Side-chain substitutions in a minibinder against an Ead/Ea22-like family protein

A phenylalanine on a loop, with a leucine beside it, is the landmark of this site on an Ead/Ea22-like family protein from Alphaproteobacteria. The binder was a helical design of 66 residues. All structures and binding outcomes here were computed by a prediction model, and none was measured.

Target sequence: MTTTISELELQEMEARAAAAQPGPWKSLVEGRDFLSGSNIILTGESGEDIELSGATIADQDFIAAARQDVPRLIAEVRILRALLNQTK

Starting binder: NNNSLSSSEYKFIKKAIEELDKLVKNSKSKPAKYFYRKLKEKFKKGYSFKTLLLLIIDVIKFLKED

Predicted starting complex, target first:
Amino acid sequence: MTTTISELELQEMEARAAAAQPGPWKSLVEGRDFLSGSNIILTGESGEDIELSGATIADQDFIAAARQDVPRLIAEVRILRALLNQTK
Amino acid sequence: NNNSLSSSEYKFIKKAIEELDKLVKNSKSKPAKYFYRKLKEKFKKGYSFKTLLLLIIDVIKFLKED
């Protein structure tokens, strides 16, 4: 594996994000964010939920945040690459 | 016990659901809509008064964050 993310890899990352339920995703933890129910990630426009068997609270928080973080990081990489391409 | 609501507790929860329905329909809060749906589901399934009350509080909390 190279240390540089290829354009093909970026496109694959974008495709996976586009195929998943739309963001933003929100991690909700019983006793922290609400009083009654299972820990869940709220996704999509209709409030679909994901329940993660075996996950820690930190795992769930990370997965929900990644839904927003991944597209943002991809966009930043493309901006930086465009800037580098313009330096002659 | 699955269904332990007294007649007065049942009427209280049913009235609360009716009033929350009006507020949730006008809300854009996804968490409020999620917990409201769970409240209705568990009310039909005969959950305890305590559980239903905690769900009502959760709905109200997220409505206030709207």

On the binder's helix 2, Lys30 and Arg37 hydrogen-bonded to the target backbone, Pro31 and Tyr34 lay against target Leu42, and Phe35 met target Leu28 and Phe34. On helix 3, Leu54, Leu55, Ile57, Asp58 and Lys61 lined the target loop running from Asp33 to Ser36.

1. The P31E variant was predicted to gain affinity for the target. Like the proline, Glu31 rested against target Leu42, but it also formed a salt bridge with target Lys26, and binder Tyr34 picked up a hydrogen bond to target Asp49. Pairing an acid with that lysine probably explained the gain. This became the running best.

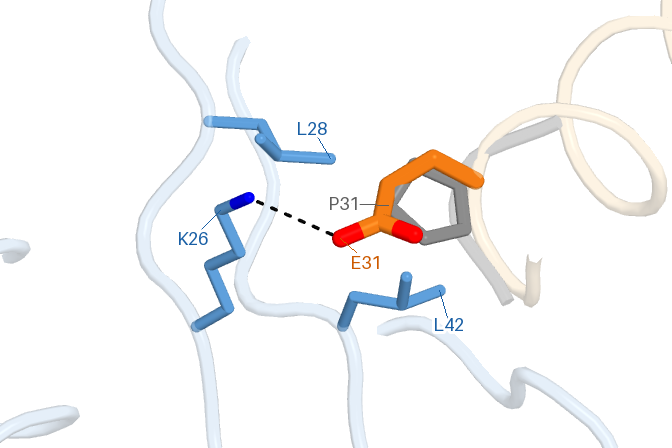
P31E beside target Lys26, Leu28 and Leu42, with the old side chain gray, the new one orange and target residues blue. These views use one predicted model apiece and draw its polar contacts as dashes; the text counts only contacts that most of the models share.

2. As a variant of the running best, F35L/L55Y was a far weaker binder in the prediction. Leucine at binder position 35 reached target Phe34 but no longer Leu28, while Tyr55 kept the contact with target Ser36. Binder Ile57 also parted from target Leu35. Poorer hydrophobic packing seemed likely, though neither substitution could be blamed alone, and both were dropped.

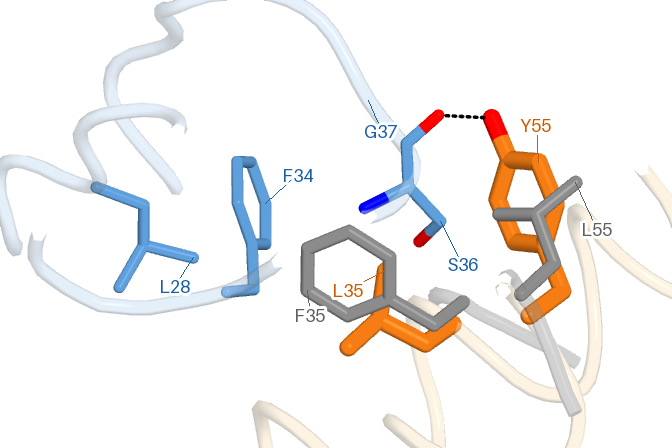
F35L/L55Y with target Leu28, Phe34, Ser36 and Gly37.

3. The computed effect of K30R/K61N on binding was positive. Arg30 kept the lysine's hydrogen bond to the backbone of target Gly44, added another to that of Pro24, and leaned on Leu42. Asn61 gave up the old bond to the backbone of target Asp33. Arginine's broad guanidinium group can bridge carbonyls, but either substitution might have supplied the gain. Both were carried forward.

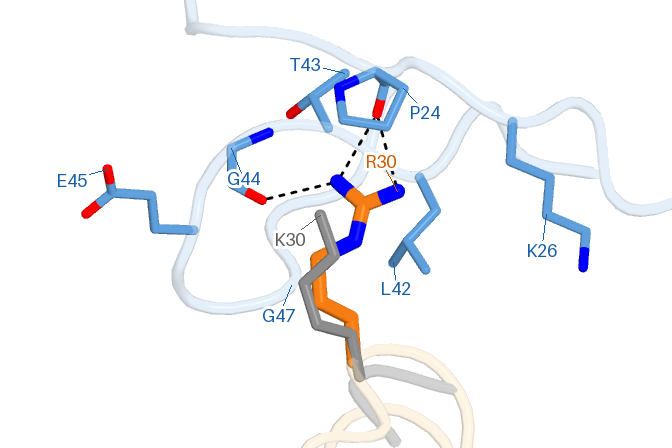
K30R among target residues including Pro24, Leu42 and Gly44.

4. The binder bearing L53V was predicted to stick to the target about as well as the running best. Neither leucine nor valine at this helix 3 position made a lasting target contact, which presumably left little to change. Leu53 stayed.

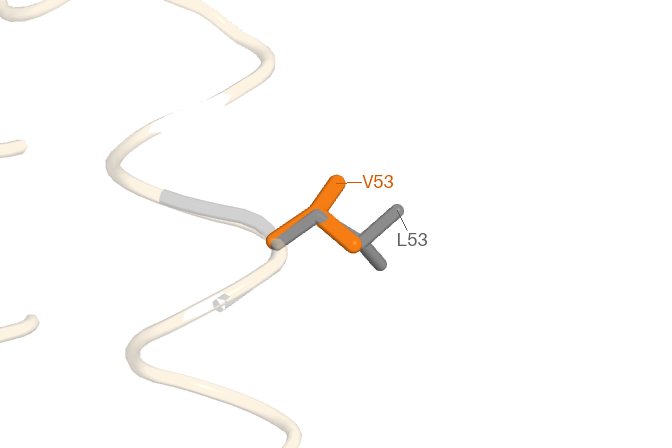
L53V, with no target residue near enough to draw.

5. Introducing K44E/K45A left modelled binding steady. These helix 2 positions had no stable contact with the target before or after, and even a sizeable shift toward negative charge there appeared to matter little. The pair was not kept.

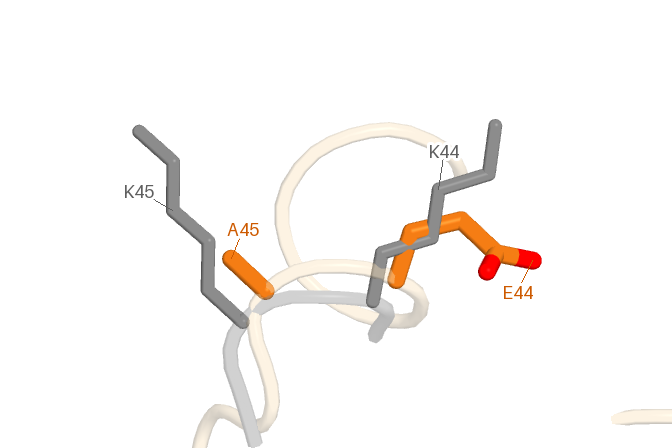
K44E/K45A, with no target residue close enough to show.

6. The D21E/I57M variant gained predicted affinity. Position 21, on helix 1, stayed out of the interface, and Met57 lay against target Leu35 just as isoleucine had. The flexible, unbranched methionine may have fitted that leucine better, but the contacts did not explain the gain or show which substitution caused it. Both entered the running best.

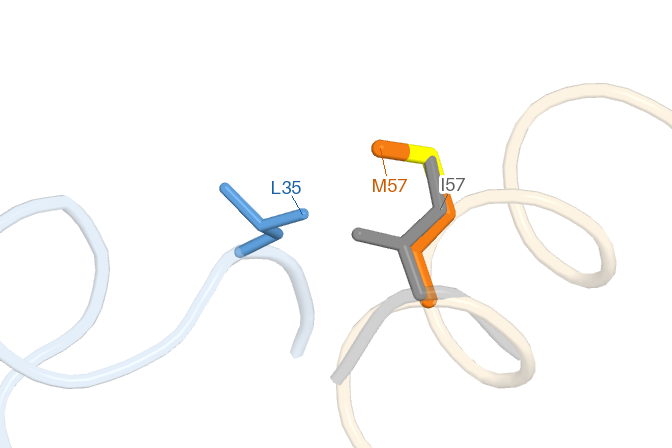
I57M next to target Leu35.

7. Compared with the running best, R30Q/E31A was modelled as a much weaker binder and was discarded. Gln30 only grazed the target, without arginine's bonds to the backbone of target Pro24 and Gly44, and Ala31 could not pair with target Lys26. Binder Tyr34 also lost its bond to target Asp49, and binder Phe35 its contact with target Leu28. Together the substitutions seemed to loosen this stretch of helix 2.

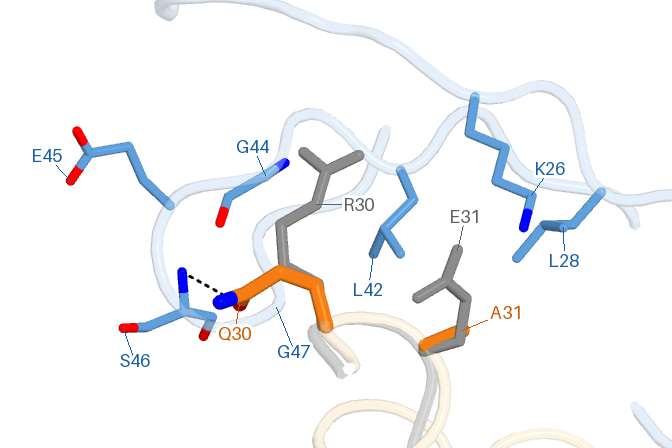
R30Q/E31A with target residues including Lys26, Leu28, Leu42 and Gly44.

8. The predicted effect of F35Y/D58R was strongly negative, so the running best stood. Binder Phe35 had touched target Leu28 and Phe34, and Asp58 had hydrogen-bonded to the backbone of target Leu35 and Ser36. The variant could not be placed reliably, leaving no new contacts to read. Arginine cannot accept hydrogen bonds as aspartate does, which was one possible cause.

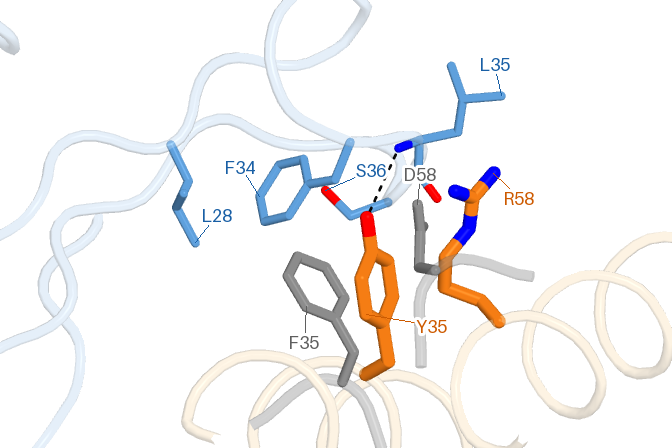
F35Y/D58R with target Leu28, Phe34, Leu35 and Ser36.

9. The binder bearing R37V/D58F was expected to stick far worse than the running best and was set aside. Again no trustworthy bound arrangement emerged. Arg37 had bonded to the backbone of target Ser46 and Gly47, and Asp58 to that of target Leu35 and Ser36. Nonpolar side chains can replace neither interaction, so both substitutions may have contributed.

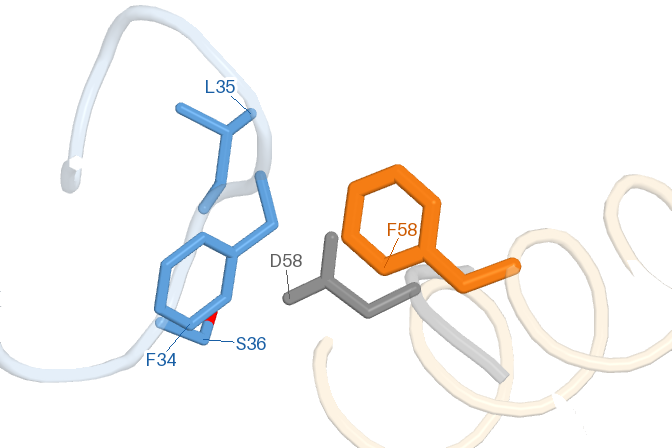
D58F with target Phe34, Leu35 and Ser36.

10. Introducing E31V gave much looser computed binding. Valine touched target Lys26, Leu28 and Leu42, but the salt bridge was gone, and binder Phe35 no longer reached target Leu28. Hydrophobic contact was apparently a poor trade for the charge pair. Glu31 was retained.

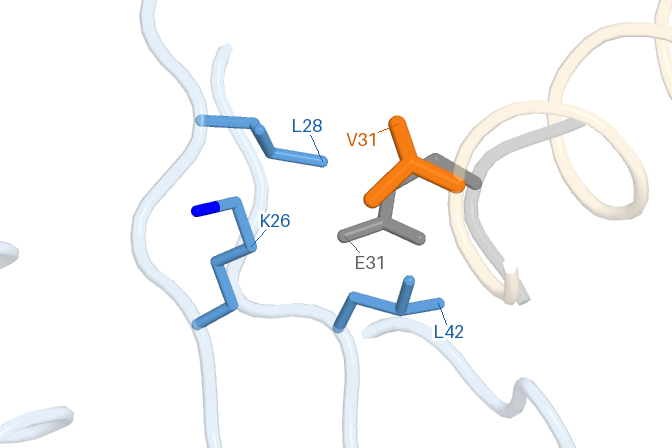
E31V with target Lys26, Leu28 and Leu42.

11. The F35Y variant was predicted to lose affinity and was not adopted. Tyrosine still met target Leu28 and Phe34, although binder Arg30 came away from target Leu42 and binder Leu55 from target Ser36. The hydroxyl may have been awkward in this greasy patch. The loss was milder than in round 8, suggesting that D58R had added damage there.

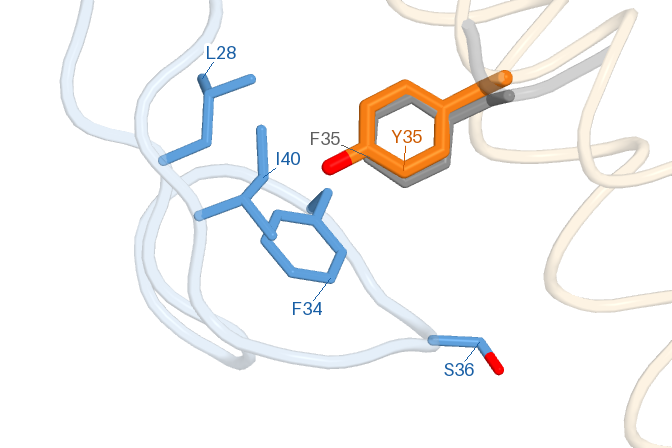
F35Y with target Leu28, Phe34, Ser36 and Ile40.

12. As a variant of the running best, L54G was a weaker binder in the model. Leu54 had covered target Leu35 and Ser36, which glycine hardly reached, and glycine also tends to destabilize helices. New links from binder Lys38 to target Asp49 and from the backbone of binder Thr51 to target Ser36 evidently did not compensate. Leu54 stayed.

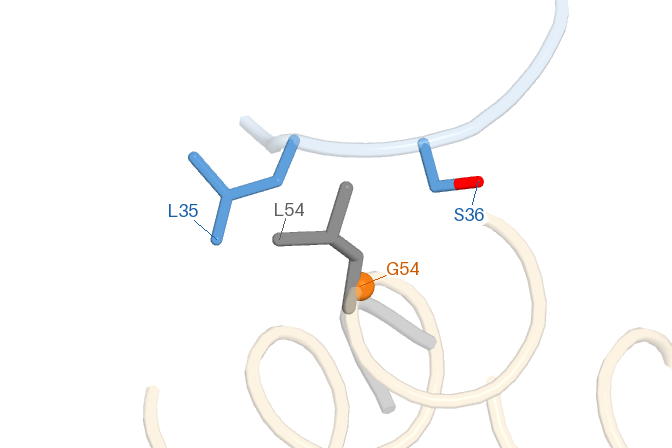
L54G beside target Leu35 and Ser36.

13. The computed effect of F35L alone was strongly negative, and Phe35 was kept. As in round 2, leucine held on to target Phe34 but missed Leu28, and this time binder Arg30 and Glu31 both slipped off target Leu42. Spanning the hydrophobic patch seemed to require the reach and flat face of an aromatic ring.

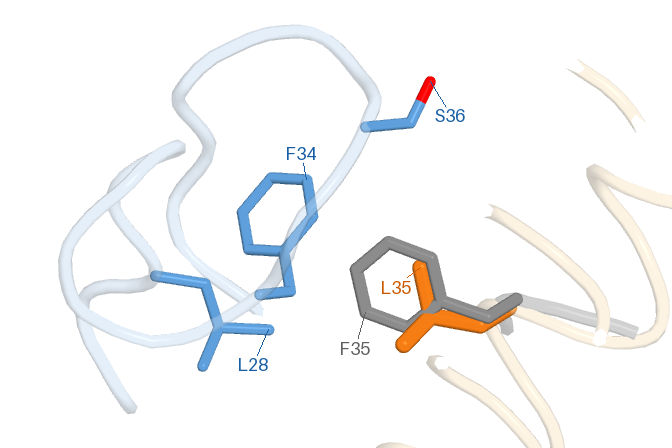
F35L with target Leu28, Phe34 and Ser36.

14. The binder bearing L54R was predicted to stick worse than the running best and was dropped. Arginine kept the contact with target Leu35 but lost the one with Ser36. Taken with the glycine result, this suggested that position 54 needed nonpolar bulk, which a long, charged side chain supplied only in part.

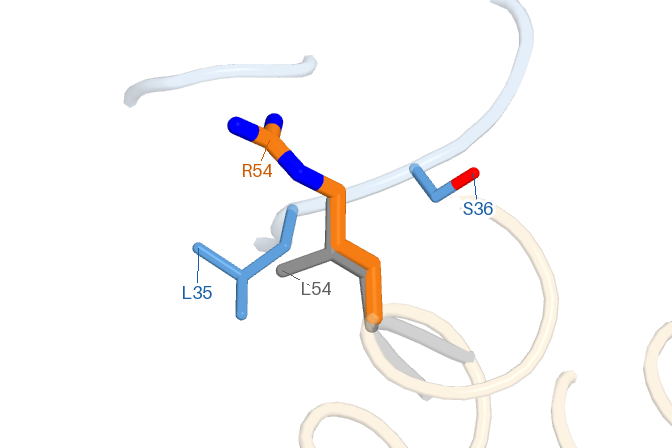
L54R beside target Leu35 and Ser36.

15. With N2S/R30K introduced, predicted binding held steady, and the running best was unchanged. Position 2, in a binder loop, made no persistent target contact either way. Lys30 kept the bond to the backbone of target Gly44 but lost Pro24 and Leu42. Arginine's extra contacts therefore looked dispensable, a reason not to credit them with the gain in round 3.

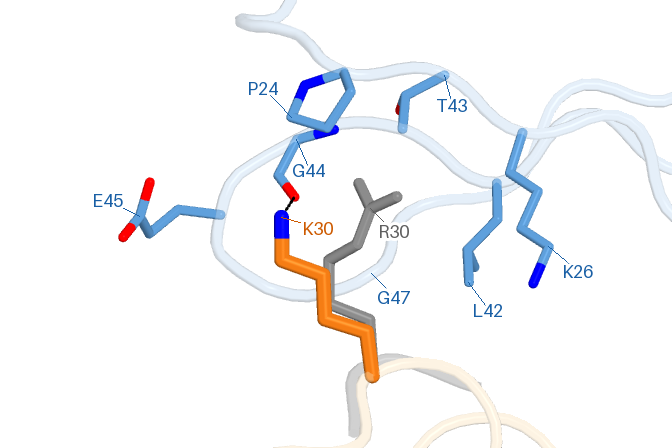
R30K among target residues including Pro24, Leu42 and Gly44.

16. The F35L/T51Q variant lost a great deal of predicted affinity and was discarded. The leucine missed target Leu28 and only brushed Phe34, while position 51 on helix 3 skimmed target Ser36 before and after. Since F35L alone had caused a large loss, T51Q was not needed to explain this one.

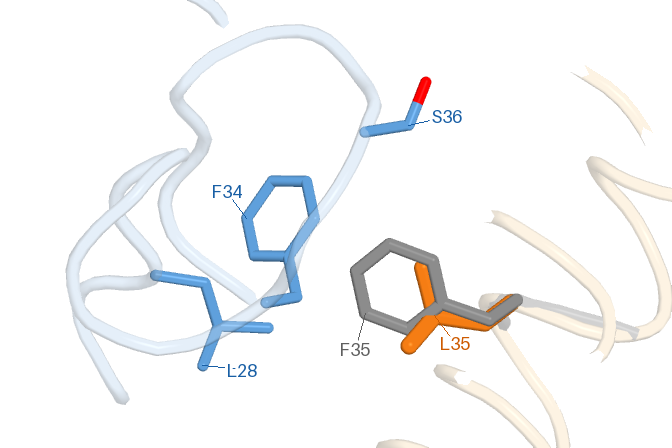
F35L near target Leu28, Phe34 and Ser36.

17. Against the running best, E31R was computed to be a far weaker binder. Arginine lay against target Lys26 and Leu28, putting a positive charge next to the lysine that glutamate had paired with. Exchanging attraction for repulsion was the likely cause, and Glu31 remained.

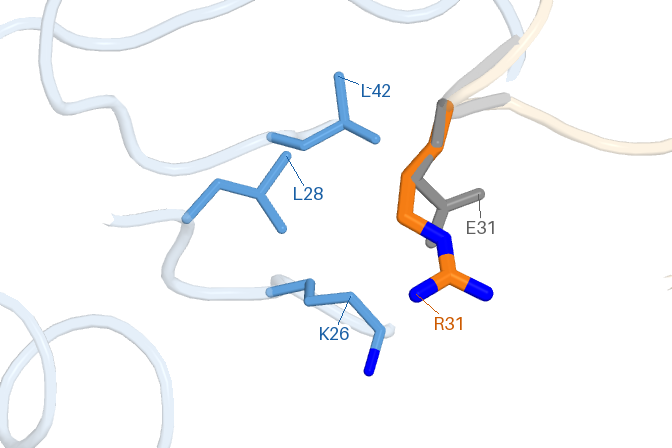
E31R with target Lys26, Leu28 and Leu42.

18. The modelled effect of F62Y on binding was neutral. Phe62, on helix 3, had made only glancing contact with target Leu28, Asp33 and Phe34. Tyrosine bonded to the backbone of target Asp33, and binder Lys38 gained a salt bridge with target Asp49. Such polar contacts may merely have replaced bonds to water. The substitution was not kept.

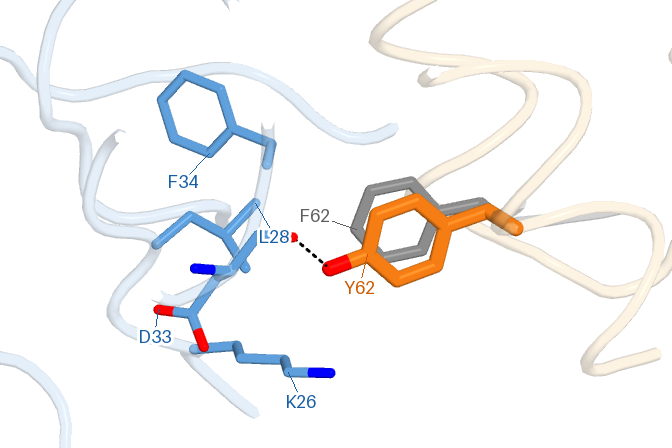
F62Y with target Lys26, Leu28, Asp33 and Phe34.

19. The binder bearing D58E was predicted to stick far worse than the running best, so Asp58 stayed. Glutamate made the same contacts with target Phe34, Leu35 and Ser36. Over on helix 2, however, Arg30 lost its bond to target Gly44, Tyr34 its bond to target Asp49, and Phe35 its contact with target Leu28. The extra methylene may have preserved the local bonds by displacing the rest of the binder.

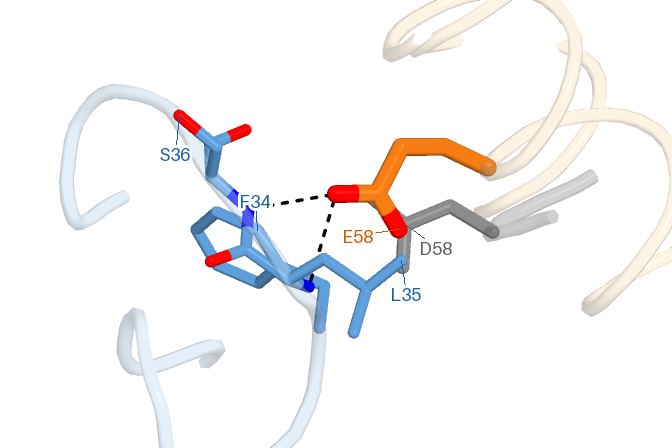
D58E with target Phe34, Leu35 and Ser36.

The best design overall was the one from round 6, carrying D21E/K30R/P31E/I57M/K61N. It was predicted to bind far better than the start, and its interface was modelled with confidence.

Final binder: NNNSLSSSEYKFIKKAIEELEKLVKNSKSREAKYFYRKLKEKFKKGYSFKTLLLLIMDVINFLKED

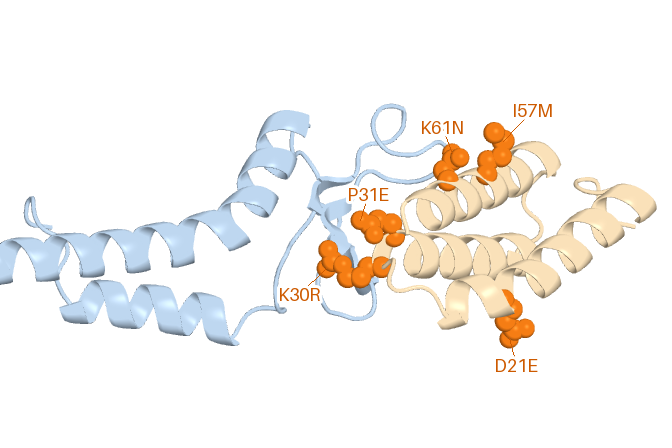
The whole final complex, with the target pale blue, the binder pale orange and side chains that differ from the start as orange spheres.

On the binder's helix 2, the predictions favored glutamate at 31, opposite target Lys26, and phenylalanine at 35, across target Leu28 and Phe34. Either arginine or lysine served at 30 to reach the target backbone. Tyr34 lay over target Ile40, Leu42 and Asp49, and Arg37 bonded to the backbone of target Ser46 and Gly47, although Tyr34 was never varied and Arg37 never alone.

On helix 3, they favored aspartate at 58, apparently for both its length and its bonds to the backbone of target Leu35 and Ser36. Nonpolar side chains completed the hold on that loop: Leu54 and, on less direct evidence, Leu55 and Met57.

The choices to avoid, by these predictions, were valine or arginine at 31, leucine or (less severely) tyrosine at 35, glycine or arginine at 54, and any replacement tried for Asp58, even one as similar as glutamate.